Mutating a minibinder against a DUF5666 domain-containing protein

The target is a DUF5666 domain-containing protein from Verrucomicrobiota: MFRRWCAAVALLGLTLASLPAEPAPLAQYDQVEIAPTKTSIYIGRVAMTLPPFVRQNGTYTSTYSAHVFPYFFLNEQGRLSIDVSDSQLRALERGERIEFHGLAHNTHGEERRVEGTATPADADSGKIKVRVFVSKRIQLIFNTTYRFRRASES

The starting binder is: EDIVFDANKDGNPESERAAAILVLAEMIEIALERHPKNGESYESTRAQIRQMLYFFLKFLREAEEEEQ

Predicted structure:
């Protein structure tokens, strides 16, 4: 009769002690970091830097700074908004690639369409490929990385 | 018609020259479009275009030297 009591205690202990710590849902992170990135335009170079994005109502918002070397009069700053729904965040959690869309508004009053894909590498990070529509005929492709974070990390 | 710059994909010298010409043209268009919005003088806009042409010519010269 040794078997039934030992099995019951072990099974109960396994279910209580072995409950996995759930990874935090991506929607619980309040910020997303985008690594600085650059691309060549052959007669120059465009470097992009952005502070962490903050999420509100399915939209991630930040500012951006585009430095166009050596044509500094083409330097551009503005605001960037990227739409990522809760269902898209859950798809990222499952390791699925998502497509996202956004808009940039620069300080010259110009609007730029932004489109891209995010490909998970880890639970909270991955790669992004971003297409920026600079003009009717010119699109720039930036390849960089994302990482979800909390603003109070220290 | 529509040209997509993906500098990470294109290593062909002929394609790079064509892309550089297009970028030059589009940068000139941007400078001309912004001139009335920024309140810039005609002289300032001309100087910006000359700078773009200078660096384009420098790019062509450096590319020619590398091909030797």
């Amino acid at each position: 009769m040794f078997r039934r009591w030992c099995a019951a205690v072990a099974l109960l202990g396994l279910t209580l002690a072995s409950l996995p710590a759930e990874p935090a849902p991506l929607a619980q992170y309040d910020q997303v970091e985008i690594a600085p990135t650059k691309t060549s335009i052959y007669i120059g170079r465009v470097a992009m830097t952005l502070p962490p994005f903050v999420r509100q109502n399915g939209t991630y918002t930040s500012t951006y700074s585009a430095h166009v070397f050596p044509y500094f009069f083409l330097n551009e700053q503005g605001r960037l908004s990227i739409d990522v729904s809760d269902s898209q965040l859950r798809a990222l959690e499952r390791g699925e690639r998502i497509e996202f869309h956004g808009l940039a508004h620069n300080t010259h009053g110009e609007e730029r369409r932004v489109e891209g894909t995010a490909t998970p590498a880890d639970a909270d990070s991955g790669k992004i490929k971003v297409r920026v529509f600079v003009s009717k005929r010119i699109q720039l492709i930036f390849n960089t990385t994302y990482r979800f974070r909390r603003a109070s990390e220290s | 018609e529509d040209i997509v710059f993906d500098a990470n994909k294109d290593g062909n010298p002929e394609s790079e020259r064509a892309a550089a010409i297009l970028v030059l043209a589009e940068m000139i268009e941007i400078a001309l479009e912004r001139h009335p919005k920024n309140g810039e003088s005609y002289e300032s806009t001309r100087a910006q275009i000359r700078q773009m042409l200078y660096f384009f010519l420098k790019f062509l010269r450096e590319a020619e030297e590398e091909e030797q």

All structures and binding effects described here are predicted by computer, and none has been measured in a laboratory.

The first design carries A20I. Ala20, in the binder's first helix, only grazes target Tyr42 and Ile43. The mutant is predicted to bind worse, so the starting binder remains the incumbent. It cannot be placed reliably on the target, but a branched side chain may be too bulky here.

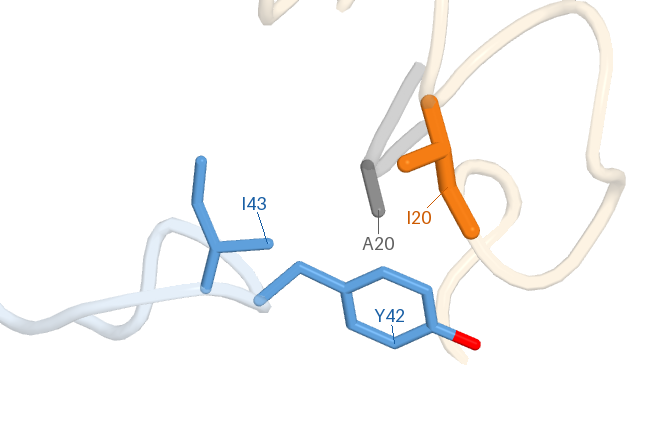
A20I beside target Tyr42 and Ile43, with the old side chain gray, the new one orange and target residues blue. Here and below, any dashes link polar atoms that lie close in one sampled model; some don't hold up in repeat predictions, and the text doesn't count them.

Next comes F5Y/K37R. Phe5, on the binder's strand, lies against target Tyr42, Ile138 and Leu140 and forms backbone hydrogen bonds with Gln139 and Ile141. Lys37, in the first helix, brushes target His108. This design is expected to be a stronger binder and becomes the incumbent. Arg37 forms a salt bridge with target Glu110, while Tyr5 keeps only the Gln139 bond and binder Asp6 loses its salt bridge to target Lys129. The new charge pair may outweigh these losses, though neither mutation is tested alone.

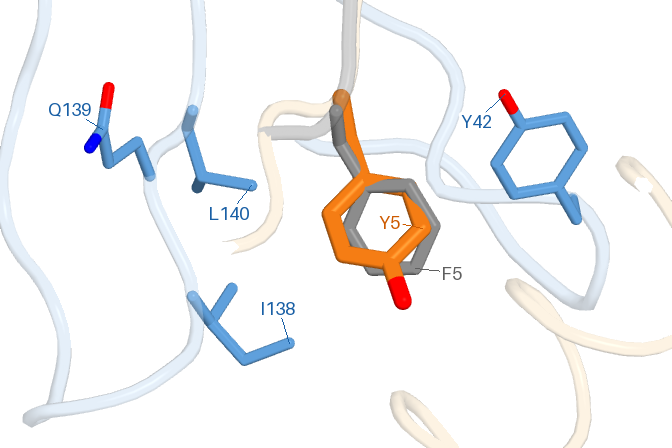
F5Y with target Tyr42, Ile138, Gln139 and Leu140.

I3V shortens a strand residue whose backbone bonds to target Gln139. Predicted binding is about the same, and the incumbent stays. Val3 bonds to the backbone of target Arg137 instead. A contact made through the main chain probably depends little on one methyl group.

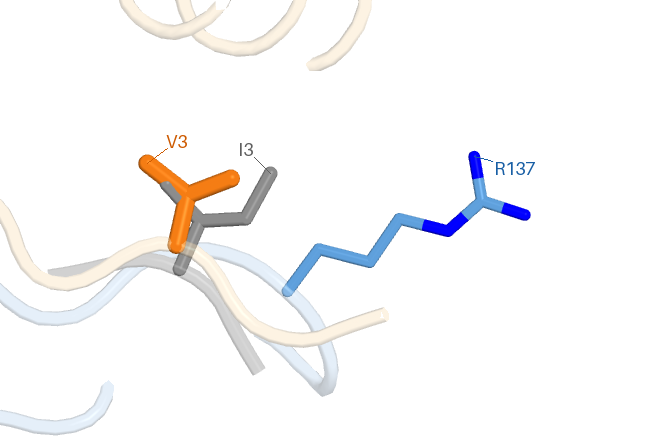
I3V beside target Arg137.

In D6T/V23P, loop residue Asp6 starts in faint contact with target Ile141, and Val23 of the first helix rests on target Ile41 and Ile43. The pair is predicted to bind far worse and is discarded. No dependable complex emerges. Proline lacks the backbone amide hydrogen a helix needs, making it the likelier culprit, but Thr6 may contribute.

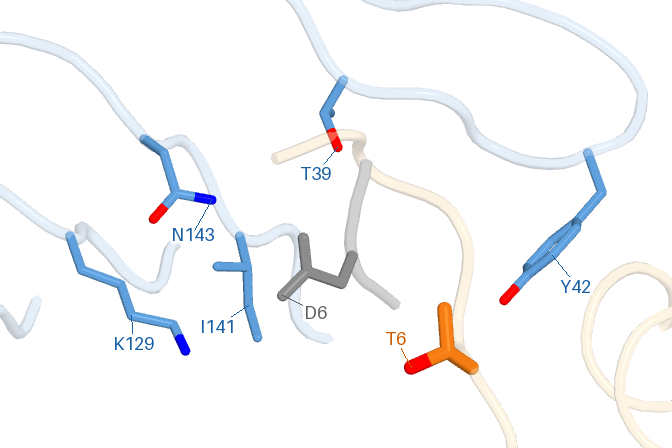
D6T laid onto the earlier design's pose, near target Thr39, Tyr42, Lys129, Ile141 and Asn143.

E1D/E26D shortens two acidic side chains. Glu1 has no lasting target contact, while Glu26 in the first helix hydrogen-bonds to target Ser135 and touches Ile138. Expected binding hardly changes, so both glutamates stay. Asp1 remains free, Asp26 keeps the old partners and adds a salt bridge to target Arg137, and binder Leu22 also meets that arginine. Either acid seems to suit position 26.

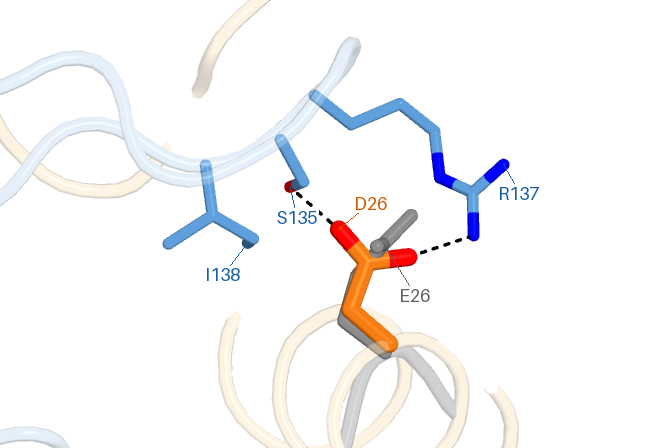
E26D with target Ser135, Arg137 and Ile138.

F59K replaces a ring in the second helix that sits against target Tyr42 and Ile43. A weaker binder is expected, and Phe59 is retained. The new binding geometry is uncertain, but a charged lysine is plausibly a poor cover for two largely nonpolar side chains.

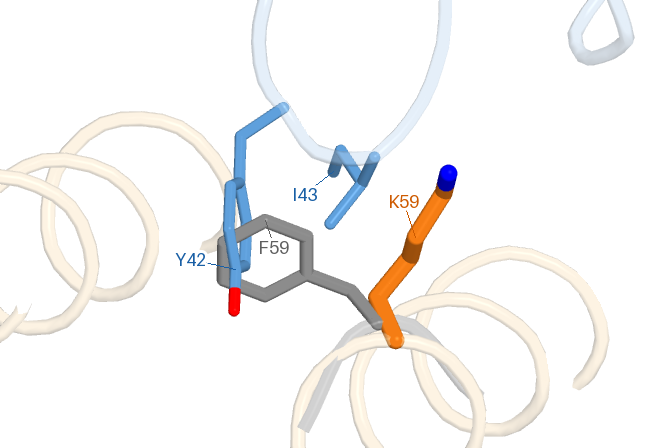
F59K beside target Tyr42 and Ile43.

K9Q/Q48W alters loop residue Lys9, which leans on target Tyr42, and Gln48 of the second helix, which meets target Phe73. It is predicted to bind worse and is dropped. Trp48 still touches Phe73, but Gln9 hardly reaches Tyr42. Binder Arg34 and Arg37 lose their respective salt bridges to target Glu76 and Glu110, and binder Gln51 loses its hydrogen bond to target Pro70. The large indole may nudge the helices out of position.

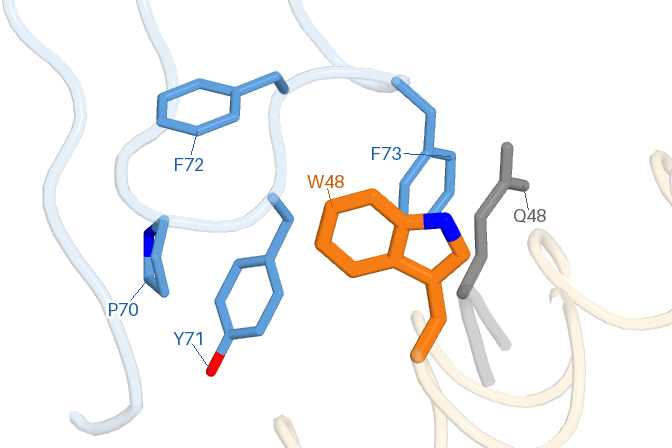
Q48W with target Pro70, Tyr71, Phe72 and Phe73.

A19E/F59A changes two neighbours of target Tyr42: Ala19 in the first helix and Phe59, which also contacts target Ile43. The prediction is for worse binding, with no trustworthy placement, and the incumbent stands. Losing the ring would fit the F59K result, although a charge at position 19 could also be costly.

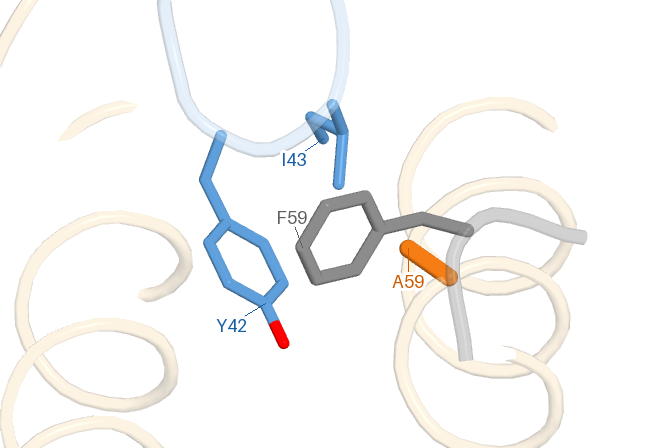
F59A beside target Tyr42 and Ile43.

I30V/F55R involves both helices, where Ile30 touches target Leu74 and Phe55 covers target Pro70 and Tyr71. This design is expected to be a far weaker binder and is set aside. Its contacts cannot be assigned reliably. Arginine may put a charge on a nonpolar patch, and valine may fall short of Leu74.

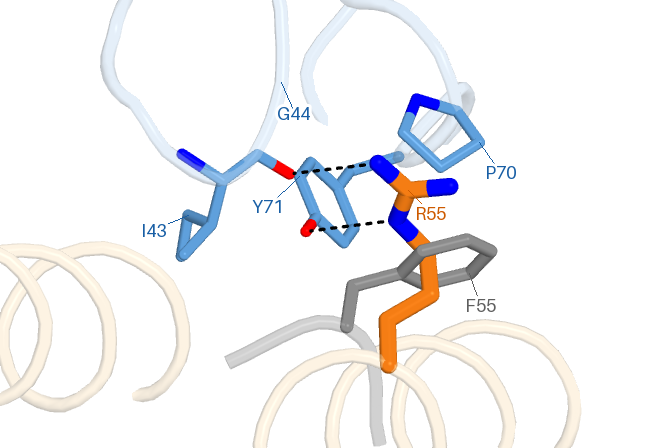
F55R with target Ile43, Gly44, Pro70 and Tyr71.

In A7D/L22V, loop residue Ala7 initially skims target Ser40, and Leu22 of the first helix skims target Arg137 and Ile138. The pair is predicted to bind better and takes over as incumbent. Asp7 forms a salt bridge with target Lys38, touches Thr39 and hydrogen-bonds to the Ser40 backbone, while Val22 settles against Arg137 and Ile138. Binder Asp2 gains a hydrogen bond to target Gln139, and binder Tyr5 gains a backbone bond to target Thr39 and contact with Ile41. Polar anchoring and a closer helix fit may both help.

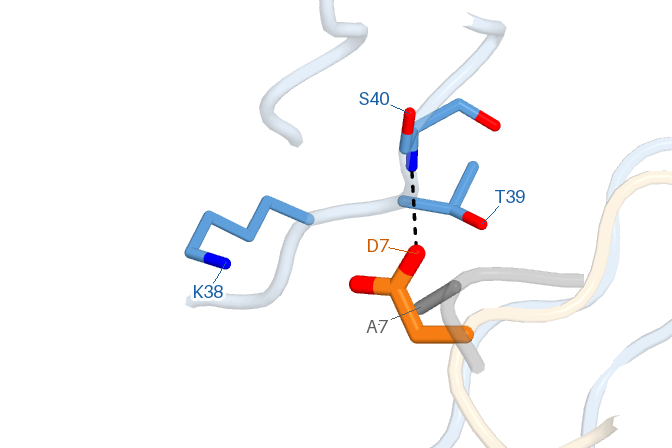
A7D with target Lys38, Thr39 and Ser40.

Q51L/F55L puts two leucines in the second helix. Gln51 hydrogen-bonds to the backbone of target Pro70 and touches Tyr71, and Phe55 rests on both. Predicted binding is essentially level, so neither mutation is kept. Leu51 meets target Phe73, and Leu55 retains the ring's partners. Among other shifts, target Tyr42 trades binder Tyr5 and Ala19 for Arg17 and Ala20. Position 55 may need nonpolar bulk more than aromaticity.

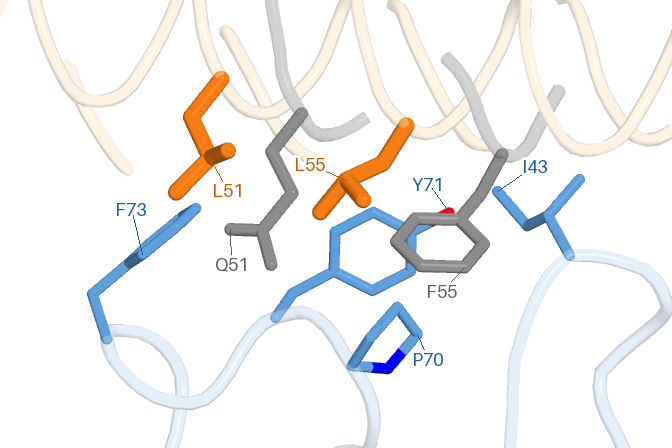
Q51L/F55L with target Ile43, Pro70, Tyr71 and Phe73.

D6H/R34M replaces two charged residues. In the incumbent, Asp6 pairs with target Lys129, touches Ile141 and hydrogen-bonds to Asn143. Arg34, in the first helix, bonds to target His108 and pairs with Glu110, though it lies near the like-charged Arg112. Far worse binding is predicted, and the design is rejected. With no reliable complex to inspect, the removal of two salt bridges is a plausible explanation.

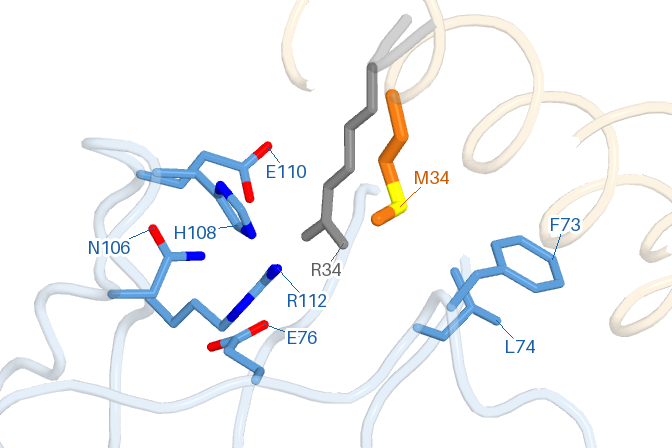
R34M among target Glu76, His108, Glu110, Arg112 and their neighbours.

L24H changes a first-helix leucine lying against target Ile43. The mutant is expected to be a much weaker binder, so Leu24 stays. His24 still touches Ile43 and adds a hydrogen bond to target Tyr71. However, binder Tyr5 and Ala19 leave target Tyr42, and Tyr5 exchanges its bond to target Thr39 for contact with Ser40. One hydrogen bond apparently cannot pay for placing a polar ring in nonpolar surroundings.

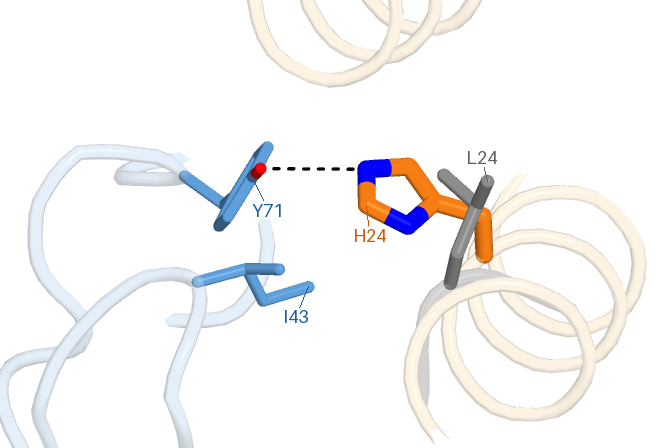
L24H with target Ile43 and Tyr71.

I3F/D7Y introduces two aromatic rings. The Ile3 backbone bonds to target Arg137 and Gln139, and Asp7 engages target Lys38, Thr39 and Ser40. The design is predicted to bind worse and goes no further. Neither new residue holds a steady contact, and binder Asp2, Val4 and Tyr5 also lose interactions, suggesting that the added bulk loosens the strand pairing.

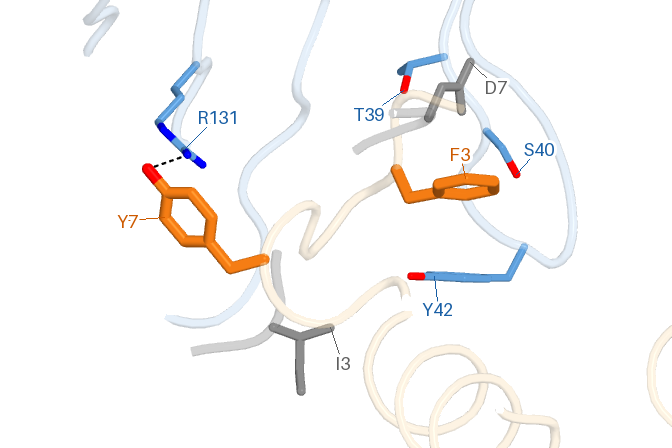
I3F/D7Y near target Thr39, Ser40, Tyr42 and Arg131, with the old binder laid onto the new pose.

D2T lies just before the strand, where Asp2 touches target Arg137 and hydrogen-bonds to Gln139. A stronger binder is expected, making this the incumbent. Thr2 rests against both residues and hydrogen-bonds to the backbone of target Lys136. Threonine probably fits because it offers a hydroxyl for bonding and a methyl for packing.

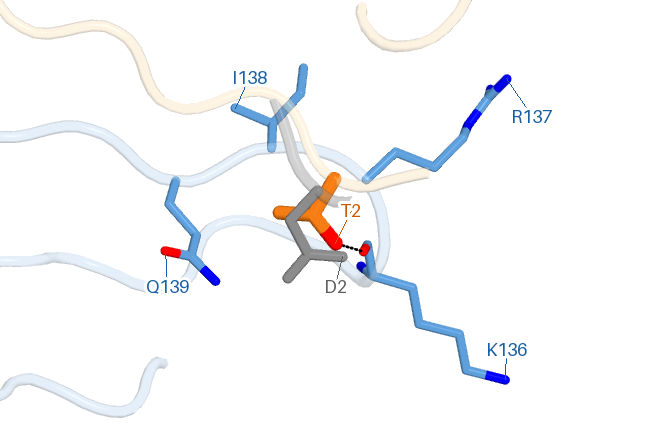
D2T with target Lys136, Arg137, Ile138 and Gln139.

I3V/I30M changes Ile3, still backbone-bonded to target Arg137 and Gln139, and Ile30, now only grazing target Leu74. The combination is predicted to bind better and is adopted. Val3 preserves both bonds and Met30 makes fuller contact with Leu74, although binder Arg34 loses its hydrogen bond to target His108. Since I3V alone was neutral in an earlier incumbent, methionine's longer reach is the likelier cause.

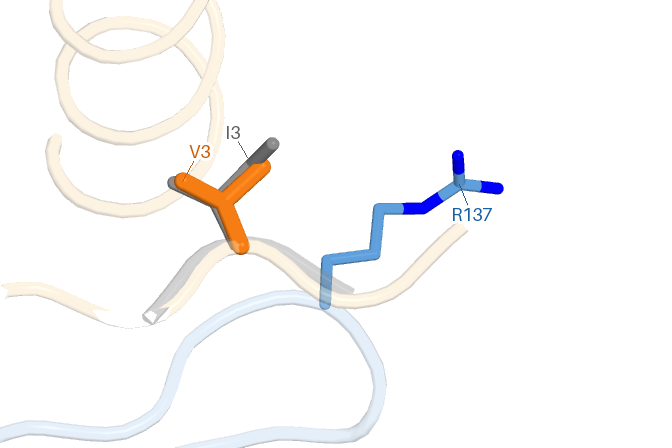
I3V next to target Arg137.

G11P alters a loop glycine with no persistent target contact. It is predicted to bind worse, and Gly11 is kept. Pro11 makes no lasting contact either, so the interface offers no explanation. Proline may restrict a loop shape that glycine allows.

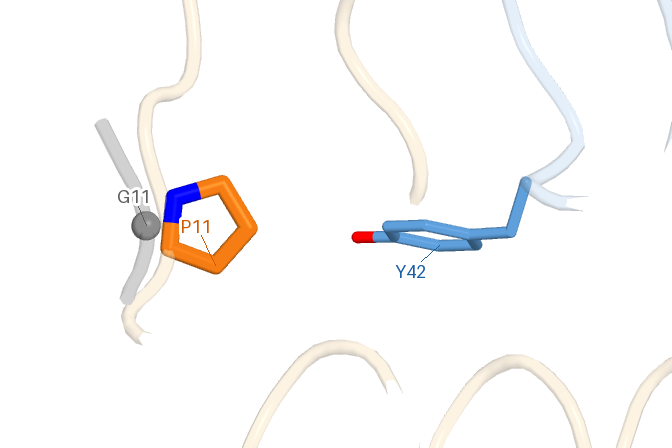
G11P with target Tyr42.

The best design overall carries D2T/I3V/F5Y/A7D/L22V/I30M/K37R, has a confidently modelled interface and is predicted to bind far better than the start: ETVVYDDNKDGNPESERAAAIVVLAEMIEMALERHPRNGESYESTRAQIRQMLYFFLKFLREAEEEEQ

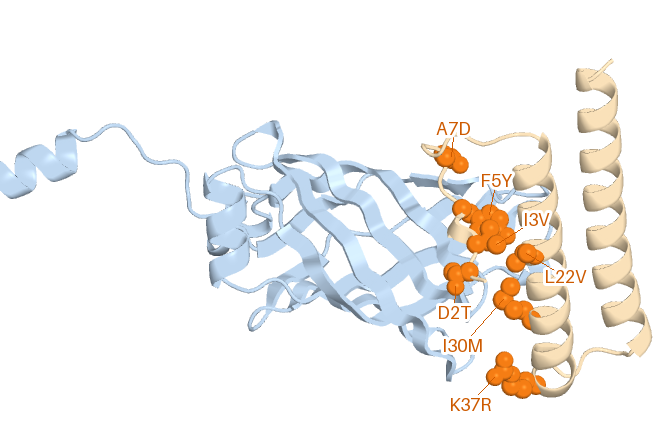
The final complex, with the target pale blue, the binder pale orange and side chains that differ from the start as orange spheres.

For this target, the predictions favor a binder strand whose positions 3 and 5 pair with the backbone of target Arg137, Gln139 and Ile141. Small polar residues flank it: threonine at 2 for the target's Lys136 backbone, aspartate at 6 for its Lys129 and Asn143, and aspartate at 7 for its Ser40 backbone.

On the helices, they favor nonpolar side chains, with Val23, Leu24 and Phe59 over target Ile41 to Ile43, methionine at 30 reaching target Leu74, and phenylalanine or leucine at 55 on target Pro70 and Tyr71. Complementary charges accompany these, with an acid at 26 near target Ser135 and Arg137, and arginine at 34 near target Glu76 and Glu110.

The predictions disfavor histidine at 24, lysine at 59, isoleucine at 20 and proline at 11. On the weaker evidence of paired mutations, they also argue against proline at 23, arginine at 55, large rings at 3, 7 or 48, and removing the charges at 6 and 34.